Scientist: The target is the preprotein translocase subunit SecB from Pseudobutyrivibrio. Its sequence is MNLNEITAGIELLGNNINKLVIKNSLVNFADAKEKRIDFCINKPRFEKDEDGLMGQIEIEFKIDLINSEEQKCHMEIALEGAFVPSGDIDEEQFEQLVMVNGAAALVSIARGKIEAISGNVLNSGKIVIPFINVLEYYKEASMK

The starting nanobody, numbered sequentially rather than by an antibody scheme, is EVQLVESGGGLVQAGGSLRLSCVASGINKNILLYAWYRQPPGNERDWVATIIFSNPDYADSVKGRFTVSRDNAKNTLYLQMNSLEPEDTATYYCWDMLSDIWGQGTLVTVSS

Here is the predicted structure of the unmutated complex.
């Protein structure tokens, strides 16, 4: 199948880590008795001008691994992406694609970065972010 | 900045129906991620229904009786309330999740 026939209608222009905080006294990932991963999608920004539509969205992870008071790891990462339409889509479709497909793409990028970073911070093991259902995230956020 | 105005509240007999409206206006108005909440007299706000893009979801207490919908051309969110019960008496609010803006509410009173 030709790839041009199955593109999603948005293009990721680039991504940037806006925040990275690491505070570690945990030696090995396997030593952690408690593991907490908090996730959020920060308020997106959408602009429309003479050059077209643009959307920016930022995701955040806050990770805590705890063995004891003296052996723990805290990591925060904020990743922002910028998106443009790659086809002829209306503003509402574009915003929905950025908030769902765009956010999911950033989660996948963050997963790779978190694995690489944590793998260099810990003596052994790494932090692996599970797959995230972005629609379910928005539903849960609406009820809280 | 977004502004939300609810309307359509009033007094209705048990078993009756009522349709609430929430009109969004201002900069960046969009009805993609909206929720209805209600605050019964003397109680906390309770979640009623959500619409995420085109996908509605409902609190168990209102499933099958309430329907949320939207009209993007009018920037309006609707809550159709059928088979109303006295326990549905509350001030109803709409909430724009993205801007974290609430309307001022519309009072619904269901009499026995």
């Amino acid at each position: 199948m030709n790839l041009n026939e199955i593109t999603a209608g948005i293009e990721l222009l680039g991504n940037n880590i806006n925040k990275l905080v690491i505070k570690n006294s945990l030696v090995n990932f396997a030593d952690a008795k408690e593991k907490r991963i908090d996730f959020c999608i920060n308020k997106p920004r959408f602009e429309k001008d003479e050059d077209g539509l643009m959307g920016q969205i930022e995701i955040e992870f806050k990770i805590d691994l705890i063995n004891s008071e003296e052996q723990k790891c805290h990591m925060e990462i904020a990743l922002e992406g910028a998106f443009v339409p790659s086809g002829d889509i209306d503003e509402e479709q574009f915003e929905q694609l950025v908030m769902v497909n765009g956010a999911a793409a950033l989660v996948s990028i963050a997963r790779g970065k978190i694995e690489a970073i944590s793998g260099n911070v810990l003596n052994s093991g790494k932090i692996v972010i599970p797959f995230i259902n972005v629609l379910e995230y928005y539903k849960e956020a609406s009820m809280k | 900045e977004v502004q939300l105005v609810e309307s359509g509240g009033g007094l209705v007999q048990a078993g009756g129906s009522l349709r609430l409206s929430c009109v969004a206006s201002g900069i960046n108005k969009n009805i993609l991620l909206y929720a209805w909440y209600r605050q019964p007299p003397g109680n906390e706000r309770d979640w009623v229904a959500t619409i995420i893009f085109s996908n509605p979801d409902y609190a168990d207490s209102v499933k099958g009786r309430f329907t949320v919908s939207r009209d993007n051309a009018k920037n309006t969110l609707y809550l159709q309330m059928n088979s109303l019960e006295p326990e549905d008496t509350a001030t109803y609010y709409c909430w724009d999740m993205l801007s974290d803006i609430w309307g001022q509410g519309t009072l619904v009173t269901v009499s026995s």

Where does it sit?

Colleague: Mainly against helices, where the target presents Glu92, Glu95, Gln96, Met99 and Val100, along with a stretch from Leu135 to Met143. All structures and binding effects here are computational predictions, not measurements.

Scientist: The starting design is our incumbent, the one to beat. Its Leu33, in CDR1, packs against the target's Met99 and Tyr138. Evaluate the effect of L33Y on affinity.

Colleague: Predicted affinity falls sharply, and the candidate has no reliable placement on the target. Tyrosine is longer and more rigid than leucine, and probably cannot fit this hydrophobic spot.

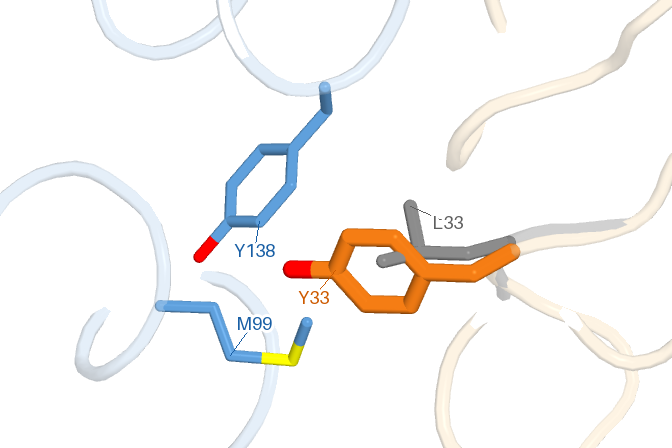
L33Y laid onto the earlier pose, with the old side chain gray, the new one orange, and the target's Met99 and Tyr138 blue. Only one of the repeated predictions is pictured each time, with dashes for its possible hydrogen bonds; the discussion ignores those that don't recur across predictions.

Scientist: Leu98, in CDR3, rests on the target's Pro44 and Met99. Any binding penalty from L98H?

Colleague: None is predicted, and no bonus either, so leucine stays. Histidine still lies against Pro44 and hydrogen-bonds to its backbone, but loses Met99. The gain and loss may cancel.

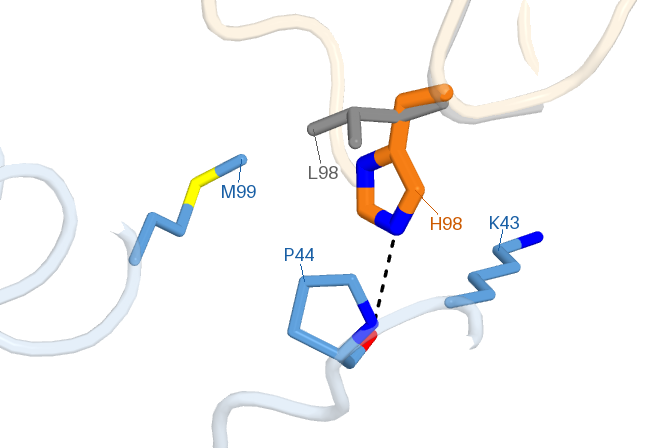
L98H beside the target's Lys43, Pro44 and Met99.

Scientist: Thr50, in CDR2, packs against the target's Ser142 and hydrogen-bonds to it. Suppose T50Y were present. Would the nanobody become a poorer binder?

Colleague: Yes, a poorer one in the prediction, with an uncertain pose. Both residues carry a hydroxyl, but tyrosine holds it beyond a large ring, which likely crowds a close contact. Threonine stays.

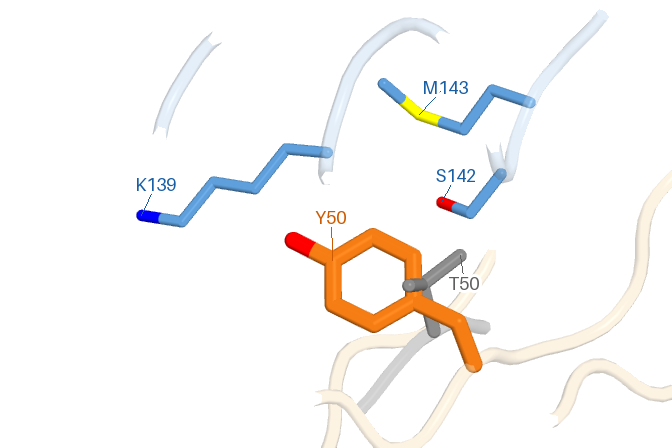
T50Y near the target's Lys139, Ser142 and Met143.

Scientist: Leu32, in CDR1, touches the target's Glu92, while Phe53, in CDR2, covers its Gln96, Met99, Val100 and Leu135. Do L32H and F53L together weaken or strengthen the grip?

Colleague: They weaken the predicted grip, and no dependable pose emerges. Losing the phenyl ring on a largely hydrophobic patch could explain it, but this candidate cannot separate the mutations. Neither is kept.

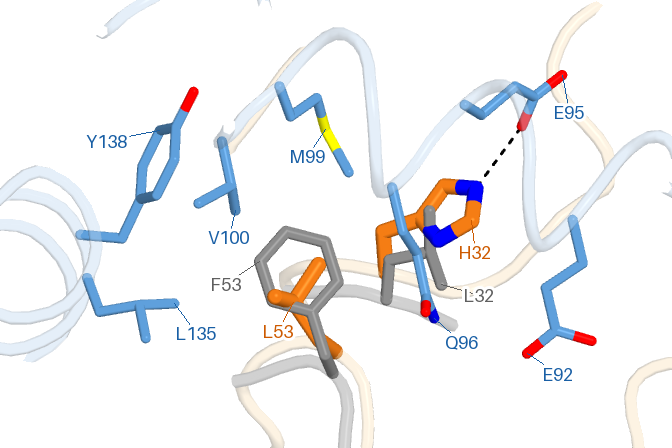
L32H and F53L with target residues including Glu92, Gln96, Met99, Val100 and Leu135.

Scientist: In CDR1, Lys29 has no lasting contact with the target, and Asn30 hydrogen-bonds to its Glu95. Would K29G with N30G help or hurt the interaction?

Colleague: They are predicted to help, and this candidate becomes the incumbent. Gly29 just brushes the target's Glu91, Glu92 and Glu95, and Gly30 makes no consistent contact, so the contacts don't explain the gain. Glycines may let the loop settle more comfortably, though neither can be credited alone.

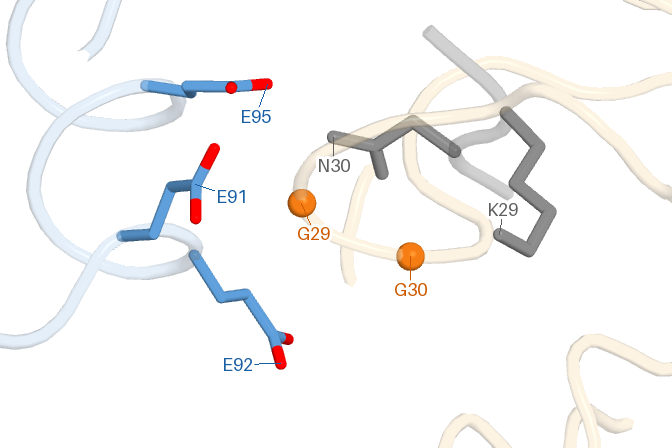
K29G and N30G near the target's Glu91, Glu92 and Glu95.

Scientist: With those glycines in place, Leu33 still lies against the target's Met99 and Tyr138. Is complex formation favored or disfavored by L33Y now?

Colleague: Strongly disfavored, the prediction says, and again the binder's position is unresolved. A more flexible loop apparently makes no extra room for the ring. We keep leucine.

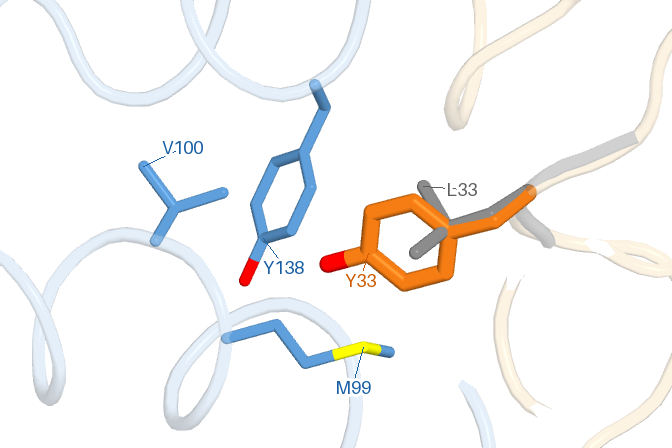
L33Y laid onto the earlier pose, by the target's Met99, Val100 and Tyr138.

Scientist: Phe53 still spans the target's Gln96, Met99, Val100 and Leu135. Evaluate the effect of F53L alone.

Colleague: Computed affinity drops steeply, with no trustworthy pose, so phenylalanine stays. Leucine is also hydrophobic, which suggests that this patch needs the reach and flat face of the ring as well.

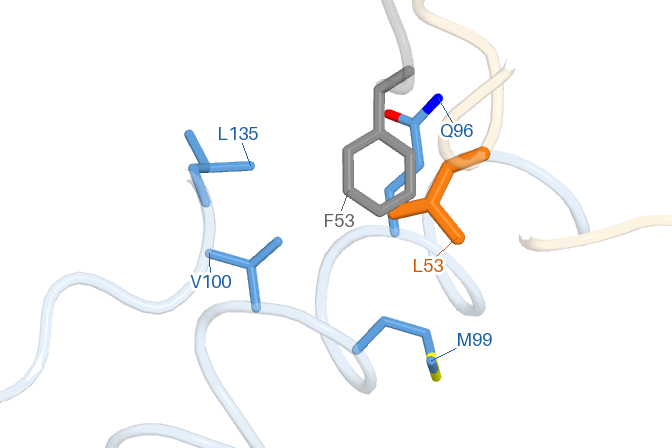
F53L with the target's Gln96, Met99, Val100 and Leu135.

Scientist: Asn28, in CDR1, only grazes the target's Glu91 and Glu95. Any binding penalty from N28T?

Colleague: None; it's a predicted bonus, and we have a new incumbent. Thr28 hydrogen-bonds to Glu95. Its short, branched side chain may hold a donor toward that carboxylate more steadily than asparagine does.

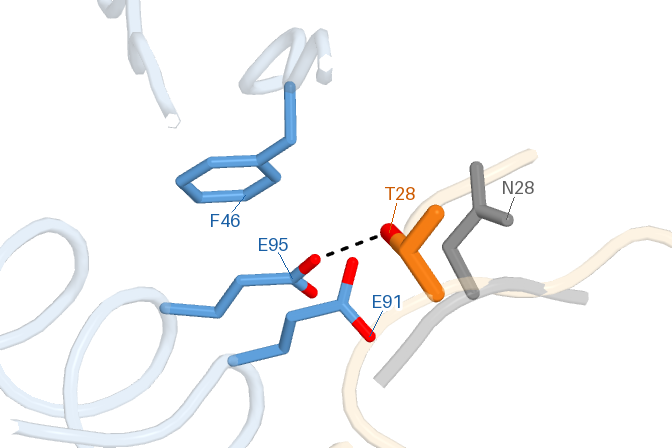
N28T near the target's Phe46, Glu91 and Glu95.

Scientist: Leu32 now packs against the target's Glu92, Glu95 and Met99, and Phe53 covers the same patch as before. Suppose L32V and F53L were both present. Would this be a poorer binder?

Colleague: Yes, a far poorer one by prediction, and it cannot be placed with confidence. Both mutations shrink side chains that touch Met99. F53L alone already carries a large predicted cost, so valine's share is unknown. The incumbent stands.

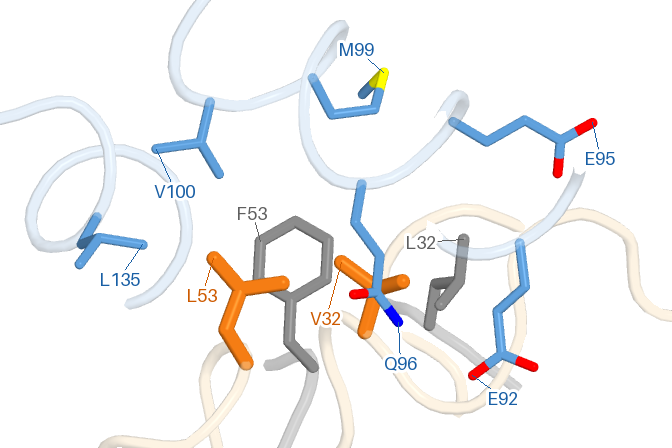
L32V and F53L with target residues including Glu92, Glu95, Met99 and Val100.

Scientist: In this Thr28 design, Leu33 still contacts the target's Met99 and Tyr138. Does L33Y weaken or strengthen the grip here?

Colleague: It greatly weakens the modelled grip, once more leaving the pose in doubt, and is dropped. The same result across different versions of CDR1 points to a local problem, probably tyrosine's bulk or a buried hydroxyl.

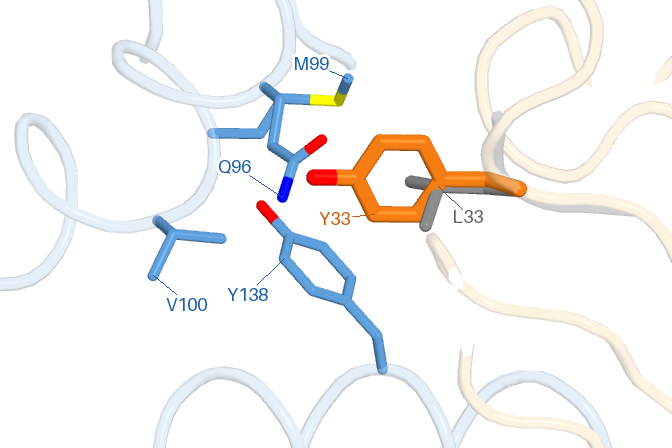
L33Y laid onto the earlier pose, among the target's Gln96, Met99, Val100 and Tyr138.

Scientist: Met97, in CDR3, lies against the target's Tyr138, Ala141 and Ser142. Would M97P help or hurt?

Colleague: It is expected to help, and the candidate takes over as incumbent. Pro97 keeps Ala141 and Ser142 but gives up Tyr138.

CDR1's contacts shift too. Thr28 trades its bond to the target's Glu95 for packing on Phe46 and a hydrogen bond to that residue's backbone, while the backbone of Gly30 now bonds to Glu95. Leu32 leaves the target's Glu92, and Leu33 leaves Met99. Compact, rigid proline may shape CDR3 so that the whole nanobody seats differently.

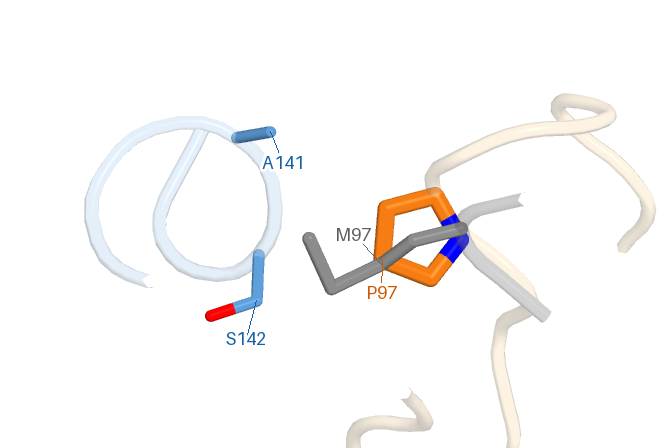
M97P by the target's Ala141 and Ser142, with the old binder laid onto the new pose.

Scientist: The binder's Ser99, in CDR3, makes only glancing contact with the target's Lys43. Is complex formation favored or disfavored by S99G?

Colleague: Neither; predicted formation is about the same, so serine stays. Glycine skims Lys43 just as lightly, suggesting that this side chain contributes little.

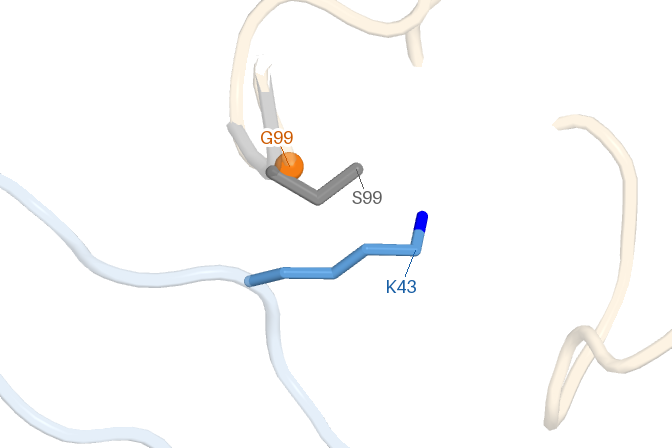
S99G beside the target's Lys43.

Scientist: Phe53 now rests on the target's Gln96, Met99 and Val100. Evaluate the effect of F53S.

Colleague: Predicted affinity decreases greatly, and phenylalanine is retained. Small, polar serine reaches only Gln96, leaving Met99 and Val100. Thr28 also loses its hold on the target's Phe46, and Gly30 its bond to Glu95, so the ring may anchor the pose that CDR1 depends on.

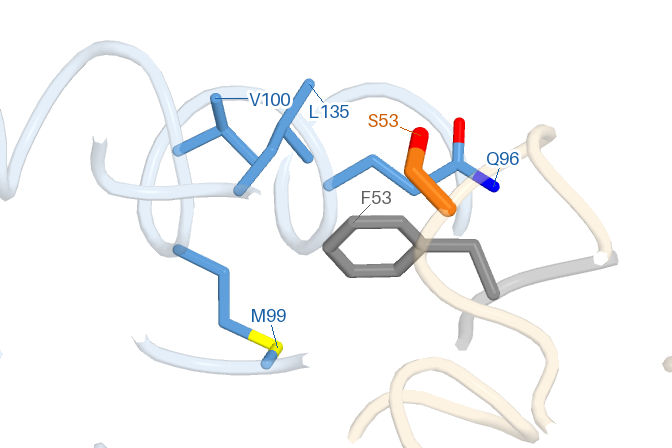
F53S with the target's Gln96, Met99, Val100 and Leu135.

Scientist: Leu32 currently packs against the target's Phe46, Glu95 and Met99. Any binding penalty from L32I?

Colleague: Yes, a predicted penalty, so leucine stays. Isoleucine touches the same residues, and the contacts alone don't account for the loss. Branching nearer the backbone may fit less snugly or strain the loop.

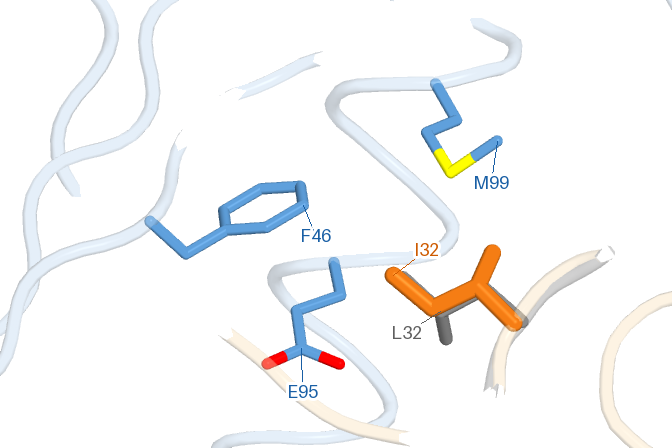
L32I against the target's Phe46, Glu95 and Met99.

Scientist: Gly29 lightly touches the target's Phe46 and Glu95. Suppose G29I were present. Would the nanobody become a poorer binder?

Colleague: Yes, it is computed to be much poorer, and glycine stays. Ile29 finds no stable contact, Thr28 comes away from Phe46, and Gly30 loses its backbone bond to Glu95. The loop probably needs a tight fit or backbone angles that glycine allows and isoleucine resists.

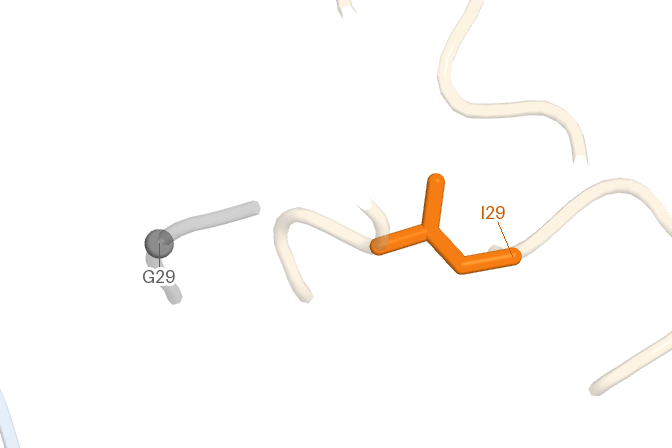
G29I with the old binder laid onto the new pose and no target residue close enough to draw.

Scientist: Which design comes out best overall?

Colleague: The one carrying N28T, K29G, N30G and M97P. It is predicted to bind far better than the start, with a confidently modelled interface. Its sequence is EVQLVESGGGLVQAGGSLRLSCVASGITGGILLYAWYRQPPGNERDWVATIIFSNPDYADSVKGRFTVSRDNAKNTLYLQMNSLEPEDTATYYCWDPLSDIWGQGTLVTVSS

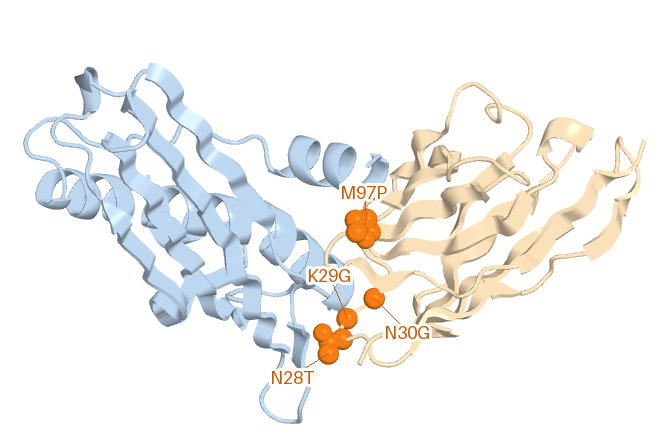
The final complex, with the target pale blue, the binder pale orange, and side chains that differ from the start as orange spheres.

Scientist: So what does this target want from a binder?

Colleague: The predictions favor well-fitted hydrophobic side chains on its helices: Phe53 over the target's Gln96, Met99 and Val100, Leu32 against Phe46, Glu95 and Met99, and Leu33 against Tyr138. Around the target's Ser142 they favor compact residues, with Thr50 supplying a hydrogen bond and Pro97 packing alongside. In CDR1 they favor Thr28 followed by glycines, an arrangement that reaches the backbone of the target's Phe46 and bonds to Glu95.

The final model also has salt bridges from the binder's Asp57, Arg70 and Asp96 to the target's Lys139, Glu92 and Lys43, respectively. The binder's Tyr37, Trp47, Ile52 and Trp95 add contacts along the target's Tyr138 to Lys144 stretch, though no candidate tests these positions or the bridges.

Binder positions 98 and 99 tolerate the mutations tried. The predictions argue against tyrosine at 33 or 50, isoleucine at 29 or 32, and trading the ring at 53 for a smaller side chain.